Engineer: The target is the periplasmic divalent cation tolerance protein, CutA: MSFIAVYVTHPSNEEAKKICDILLNKKLIACYNLFPVENAYWWNGNIENSSETVSILKTAKWNWGKLKNEIKVIHSYKIPCIMKIEVEANEEYESWINETII

The starting minibinder is: NEEAERRARRRVRALLALIRELGDPEARLRAEVLAELRRAGFESEEEIEAFIDYLKAEYESGKVSEEEQEGLENLNEIAWDYLGEFREEQRREQ

Predicted complex (target, then binder):
Amino acid sequence: MSFIAVYVTHPSNEEAKKICDILLNKKLIACYNLFPVENAYWWNGNIENSSETVSILKTAKWNWGKLKNEIKVIHSYKIPCIMKIEVEANEEYESWINETII
Amino acid sequence: NEEAERRARRRVRALLALIRELGDPEARLRAEVLAELRRAGFESEEEIEAFIDYLKAEYESGKVSEEEQEGLENLNEIAWDYLGEFREEQRREQ
């Protein structure tokens, strides 16, 4: 049974961890990974650079709507990047993800 | 309660039929399903949550086709979007 990875950007590692711990404690996700990233993006006709923290959240496909909407409520950005990525993994890991969450 | 479950069942069947009819999966589907949810006359967050619970029960029942499972997945996402909209609207009215 497949699952999804959800890619979310955050302004800092501290904020990312706070949000992810909330989601984990609610069992909306089975686990998360955090890593720093360097950004480049267009702003007012120029390329801007900054840094953020990315979280990769792992949860059941069914939880996508609930998770997306929960993140929108608790995230500090008005329009956060929340991306769904469908994944295939080894069967034992897929089973663990789906058994661990609500 | 039984009355809420009967309303949920009727709504799910109607919305799955609509999803099947539209053919174009993304923008049109979302807009039409949201419009139907807005017209459904939900009176509370609890009622919307019961509808969402019914969607999950149908999805897990083993009694739906693969096409219907995909429809339920789409409907579930849109129902959560609607609940978010409903909550925001309630805050503005207070």

Analyst: Every structure and binding outcome here is predicted by computation rather than measured.

Engineer: The binder's Asn76, in helix 4, rests against the target's Trp62 and hydrogen bonds to its backbone. Suppose someone swaps in Asn76Leu. Would that be an upgrade for predicted binding?

Analyst: No, a large predicted downgrade, with no reliable bound arrangement. Leucine is similar in size but cannot hydrogen bond through its side chain, so it probably leaves a backbone group of the target without a partner.

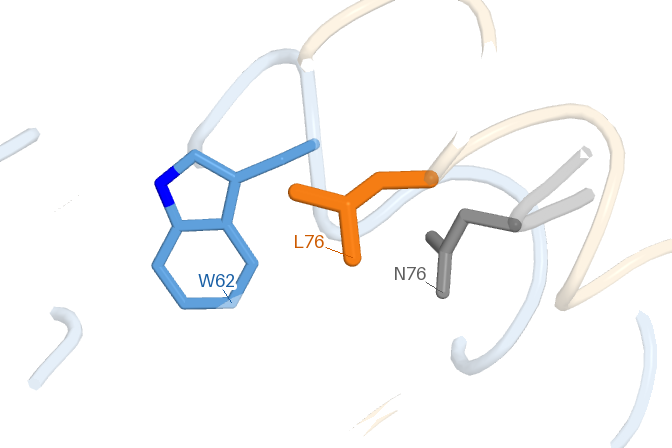
Asn76Leu beside the target's Trp62, with the old side chain in gray, the new one in orange and target residues in blue. Each close-up shows one of several predicted models, with close polar atoms joined by dashes; the description keeps to bonds found in a majority of the models.

Engineer: The binder's Glu73, a helical turn away, also leans on Trp62. Is Glu73Val with Asn76Met an upgrade over the starting design?

Analyst: No, predicted binding falls sharply, and the complex is again uncertain. Methionine cannot replace the amide's hydrogen bond either, but valine may share the blame.

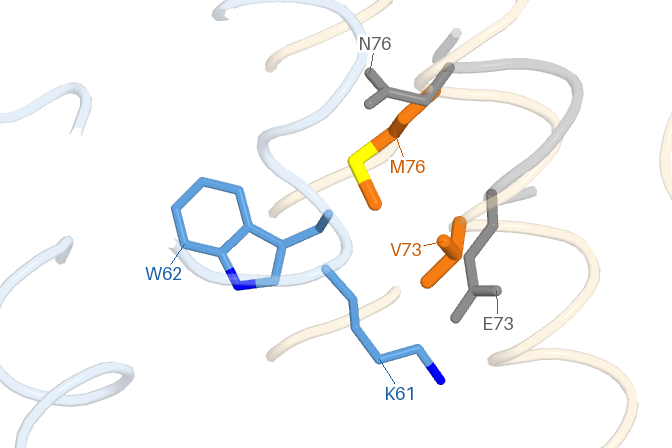
Glu73Val and Asn76Met with the target's Lys61 and Trp62.

Engineer: Further along helix 4, Asp81 forms a salt bridge with the target's Lys68 and a hydrogen bond with its Asn69. Is Glu73Asp with Asp81Thr stronger, weaker or unchanged?

Analyst: Much weaker in the prediction, with no trustworthy placement on the target. Aspartate keeps the charge at 73 but shortens its reach, while threonine removes the charge at 81. Either could be responsible.

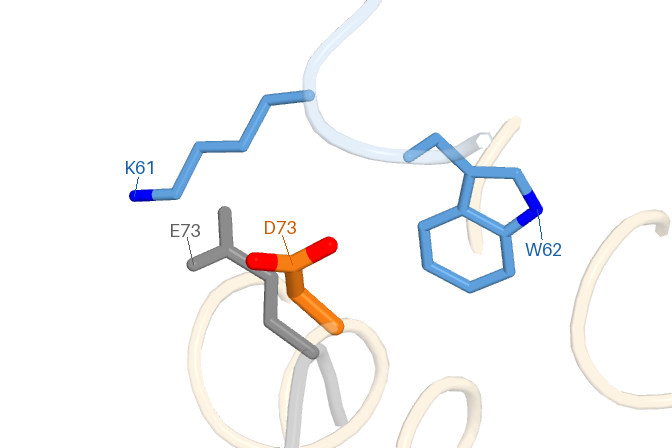
Glu73Asp with the target's Lys61 and Trp62.

Engineer: In which direction does Asp81Ser alone push binding, given those links to Lys68 and Asn69?

Analyst: Downward, the prediction says. Serine makes no lasting contact, and the binder's Glu77 also loses its hydrogen bond to the target's Trp64. The aspartate probably helps hold this stretch of helix in position, beyond supplying its own bonds.

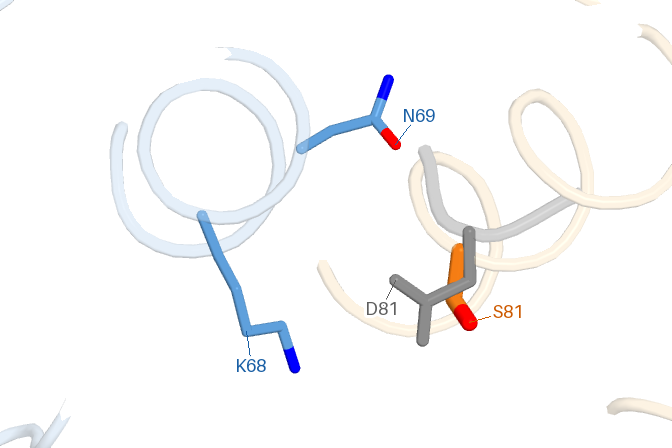
Asp81Ser with the target's Lys68 and Asn69.

Engineer: That Glu77 also lies against Trp64 and Gly65 of the target and pairs with Lys68. Would Glu77Tyr be an upgrade?

Analyst: No, a severe predicted downgrade, leaving no dependable bound structure. Tyrosine cannot form the salt bridge, and its ring may be too bulky for this spot.

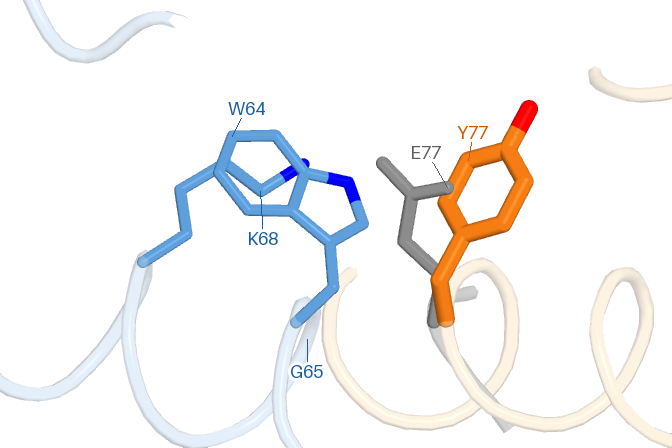
Glu77Tyr with the target's Trp64, Gly65 and Lys68.

Engineer: The binder's Gly84, in helix 4, has no consistent contact with the target. Is Gly84Phe an upgrade?

Analyst: Yes, it's a predicted upgrade, and this variant becomes the current lead. The ring settles against the target's Asn69, Glu70 and Val73, probably helping by covering surface that glycine leaves bare. Phenylalanine also suits a helix better, and an unfavorable approach between the binder's Arg30 and the target's Lys68, both positive, disappears.

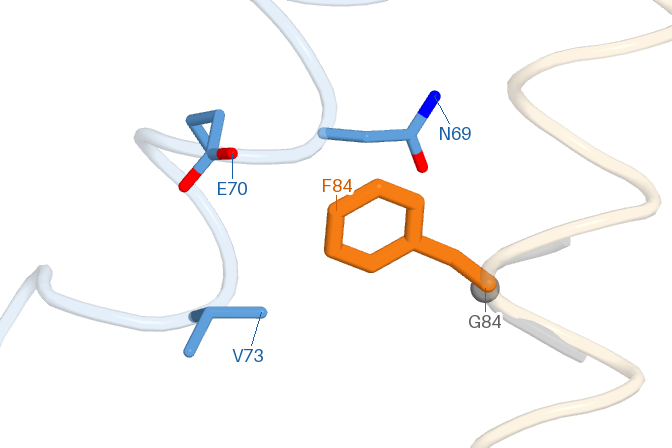
Gly84Phe with the target's Asn69, Glu70 and Val73.

Engineer: Leu55, in the binder's helix 3, touches Trp62, while Trp80 in helix 4 covers the target's Gly65 and Lys66. Where does Leu55Tyr with Trp80Tyr land: stronger, weaker or no change?

Analyst: Far weaker than the current lead, as modelled. Both tyrosines keep their predecessors' partners, though Phe84 slips off the target's Glu70. Touching the same residues need not mean fitting as well. Tyrosine may crowd position 55 or underfill position 80, and this variant cannot separate the two.

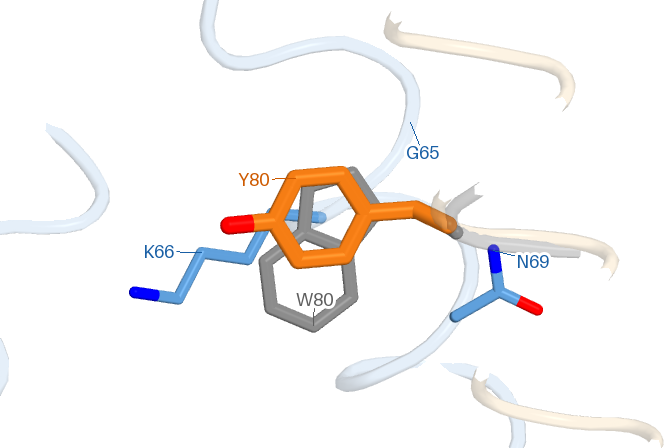
Trp80Tyr with the target's Gly65, Lys66 and Asn69.

Engineer: The binder's Tyr59, in helix 3, is another neighbor of Trp62. Which way does binding move with Tyr59Pro plus Asp81Val, at the site that bonds to Lys68 and Asn69?

Analyst: Steeply downward in the prediction, with no credible docking. Proline removes the aromatic ring and tends to disrupt helices, while valine can make neither of aspartate's bonds. Both plausibly contribute.

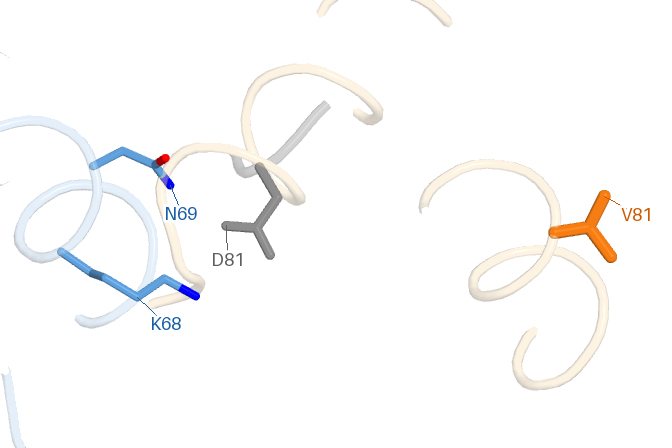
Asp81Val with the target's Lys68 and Asn69, the variant laid onto the earlier design's pose.

Engineer: The binder's Asp24 sits in a loop without lasting target contact, and Phe84 lies on Asn69, Glu70 and Val73. Suppose we take Asp24Ser with Phe84Gly. An upgrade?

Analyst: No, a predicted downgrade. Ser24 stays off the target, and Gly84 only grazes Asn69. Losing the ring is the likely cause, since adding it alone helps, though an effect from serine remains possible.

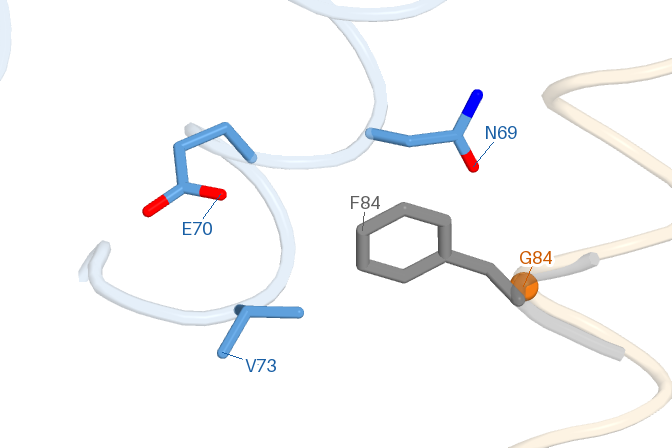
Phe84Gly with the target's Asn69, Glu70 and Val73.

Engineer: Pro25, in the same loop, has no regular target partner either. Is Pro25Asp an upgrade over the current lead?

Analyst: Yes, it's predicted to be, and it joins Phe84 in the current lead. The contacts don't explain why: Asp25 finds no partner, and Phe84 even loses touch with Glu70 in this model. An effect on the binder's own fold is conceivable.

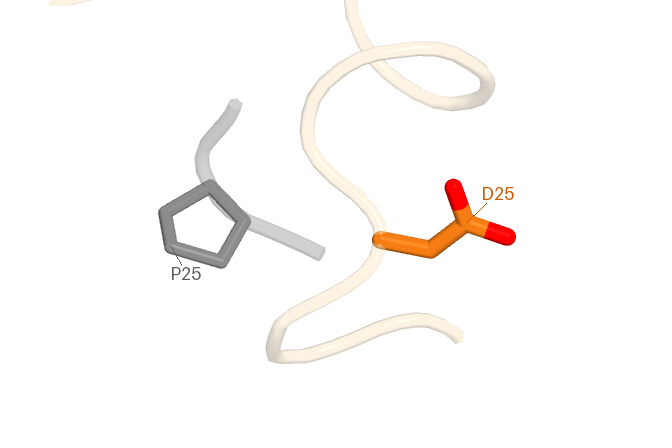
Pro25Asp, with the old binder laid onto the new pose and no target residue close enough to draw.

Engineer: Asn1 at the binder's start and Glu93 near the end of helix 4 both lack steady target contacts. How would you sort Asn1Ser with Glu93Arg: stronger, weaker or unchanged?

Analyst: A stronger binder, by prediction, so both substitutions carry forward into the current lead. Neither new residue engages the target. The interface offers no explanation, and neither can be credited individually.

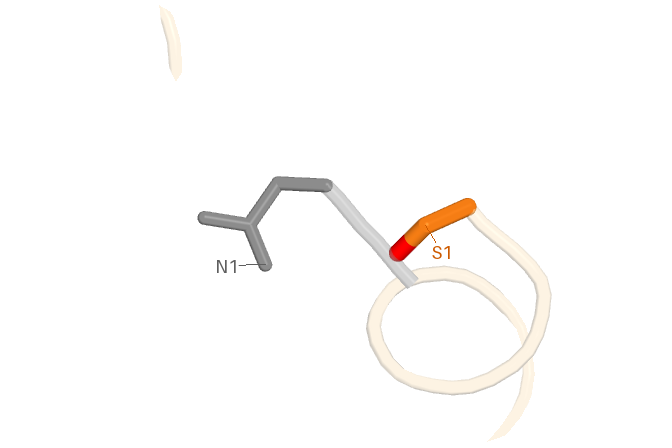
Asn1Ser, with the old binder laid onto the new pose and no target residue near enough to show.

Engineer: Back to Trp80, lying over Gly65 and Lys66. In which direction does Trp80Gln push binding?

Analyst: Far downward, as computed. Glutamine keeps both contacts, and a hydrogen bond involving the backbone forms with Asn69. But the binder's Glu73 shifts from Trp62 toward the target's Lys61, and Glu77 leaves Gly65. Glycine has no side chain, so tryptophan's broad face can lie close to the target's helix, probably seating the binder in a way glutamine cannot.

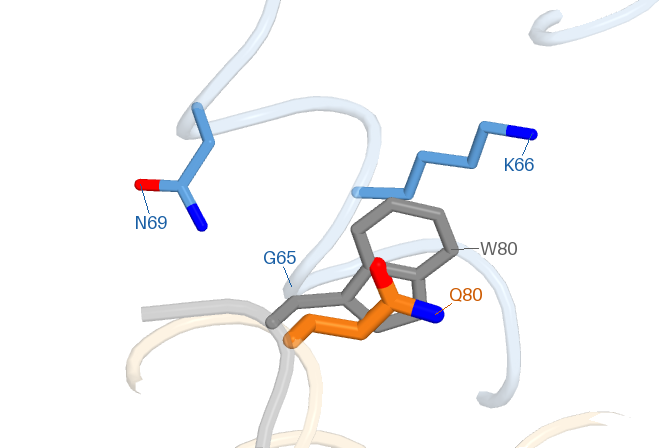
Trp80Gln with the target's Gly65, Lys66 and Asn69.

Engineer: The binder's own Glu70, in helix 4, makes no sustained target contact. Would Glu70Arg be an upgrade?

Analyst: No, more of a wash in the prediction, so it isn't kept. Arginine finds no partner either, which is probably why reversing the charge matters so little.

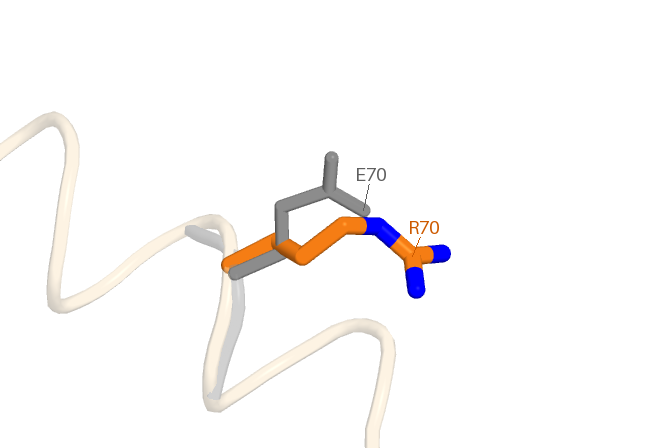
The binder's Glu70Arg, with no target residue close enough to draw.

Engineer: Asp81 still bonds to Lys68 and Asn69. Is Asp81Ser an upgrade now that the current lead has changed?

Analyst: No, it's again a predicted downgrade. Serine just brushes Asn69, and Glu77 once more loses its hydrogen bond to Trp64. The gains elsewhere apparently don't make the acidic side chain dispensable.

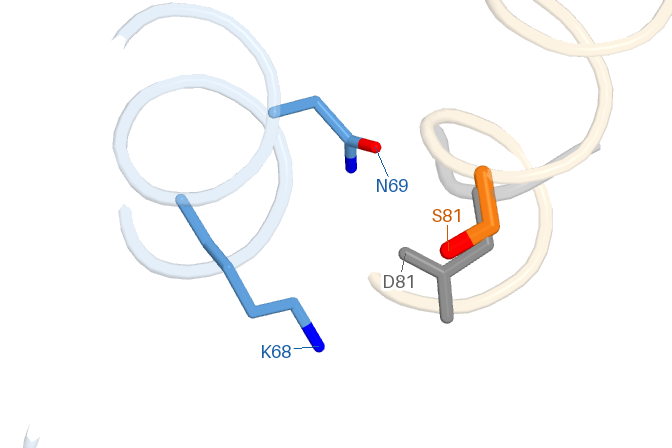
Asp81Ser in the current lead, with the target's Lys68 and Asn69.

Engineer: The binder's Lys63, in a loop, and Gln69, in helix 4, have no stable hold on the target. Is Lys63Glu with Gln69Arg stronger, weaker or no change?

Analyst: Essentially no predicted change, and the current lead stands. Glu63 stays clear and Arg69 only skims the target's Met1, probably too lightly to matter.

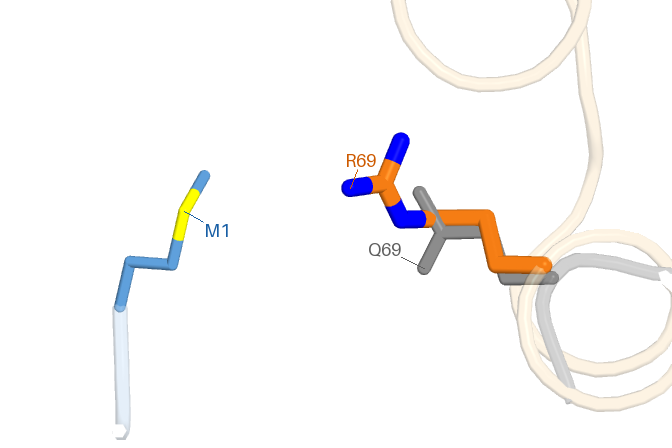
The binder's Gln69Arg with the target's Met1.

Engineer: In the current lead, Phe84 sits against the target's Asn69, Glu70 and Val73. Where does Phe84Tyr push binding?

Analyst: Nowhere much; predicted binding stays put, and phenylalanine remains. Tyrosine keeps that packing and adds a hydrogen bond to Glu70. The ring seems to supply the benefit, while the new bond may merely replace bonds to water.

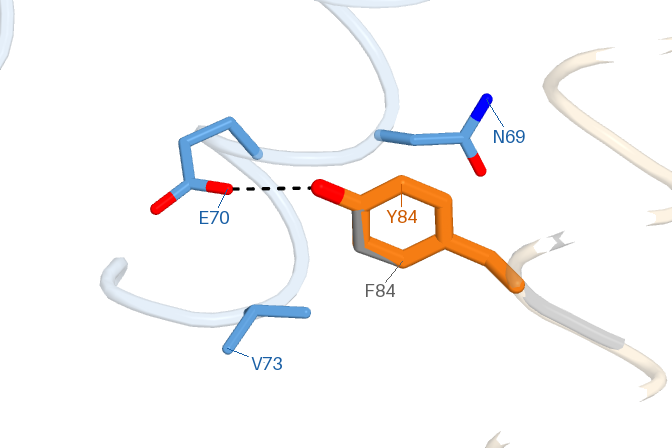
Phe84Tyr with the target's Asn69, Glu70 and Val73.

Engineer: The binder's Glu73 now forms a salt bridge with Lys61 as well as leaning on Trp62. Suppose someone swaps in Glu73Ala. Would that be an upgrade?

Analyst: No, a predicted downgrade. Alanine loses the salt bridge and scarcely reaches Trp62. Both length and charge probably count here, consistent with the poor showing of the variants containing valine or aspartate.

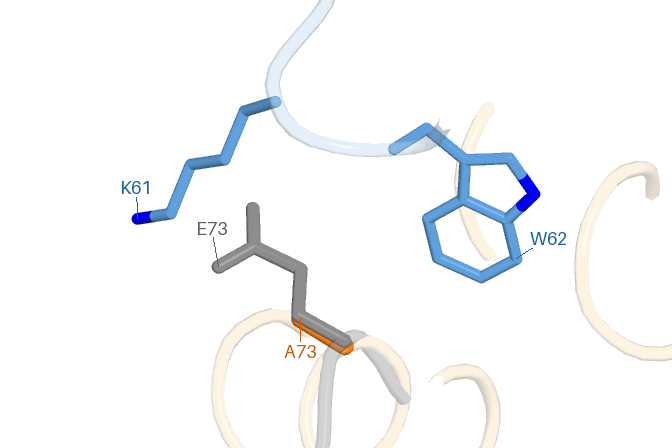
Glu73Ala with the target's Lys61 and Trp62.

Engineer: Leu55 and Tyr59 both press on Trp62 from helix 3. Is Leu55Val with Tyr59Phe an upgrade over the current lead?

Analyst: No, the prediction makes it a downgrade. Both still touch Trp62, so the contacts don't reveal the cause. Valine is shorter and less suited to a helix, and phenylalanine lacks the hydroxyl; either might loosen the fit.

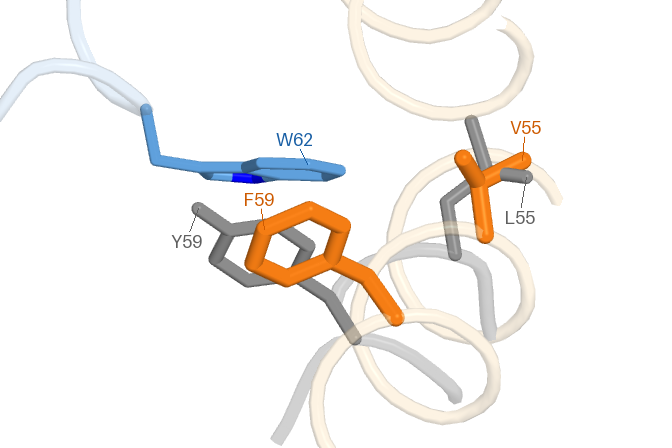
Leu55Val and Tyr59Phe with the target's Trp62.

Engineer: Which design comes out best overall?

Analyst: The one carrying Gly84Phe, Pro25Asp, Asn1Ser and Glu93Arg. It is predicted to bind far better than the starting design, with a confidently modelled interface.

Its sequence is: SEEAERRARRRVRALLALIRELGDDEARLRAEVLAELRRAGFESEEEIEAFIDYLKAEYESGKVSEEEQEGLENLNEIAWDYLFEFREEQRRRQ

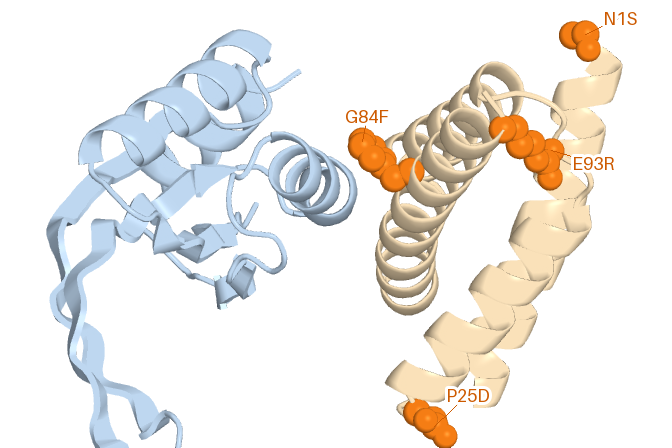
The whole final complex, with the target pale blue, the binder pale orange and side chains that differ from the start as orange spheres.

Engineer: What does this target want from a binder?

Analyst: The predictions favor enclosing the target's Trp62 with the binder's Leu55, Lys56, Tyr59, Leu72, Glu73 and Asn76. Position 76 appears to need a small polar group that bonds to the target's backbone. The evidence for leucine at 55 and tyrosine at 59 comes only from paired substitutions, and positions 56 and 72 are untested.

They also favor acidic side chains along helix 4 facing the target's lysines: Glu73 for Lys61, and Glu77 and Asp81 for Lys68, the latter two also hydrogen bonding to Trp64 and Asn69 respectively. Position 80 does best with tryptophan across Gly65 and Lys66, and position 84 with phenylalanine or tyrosine against Asn69, Glu70 and Val73.

The predictions argue against hydrophobic replacements for Asn76, neutralizing those acids, shrinking Trp80 or leaving position 84 bare, and an extra hydrogen bond is no guarantee of a gain. Substitutions away from the interface can improve predicted binding, but the contacts give no rule for choosing them.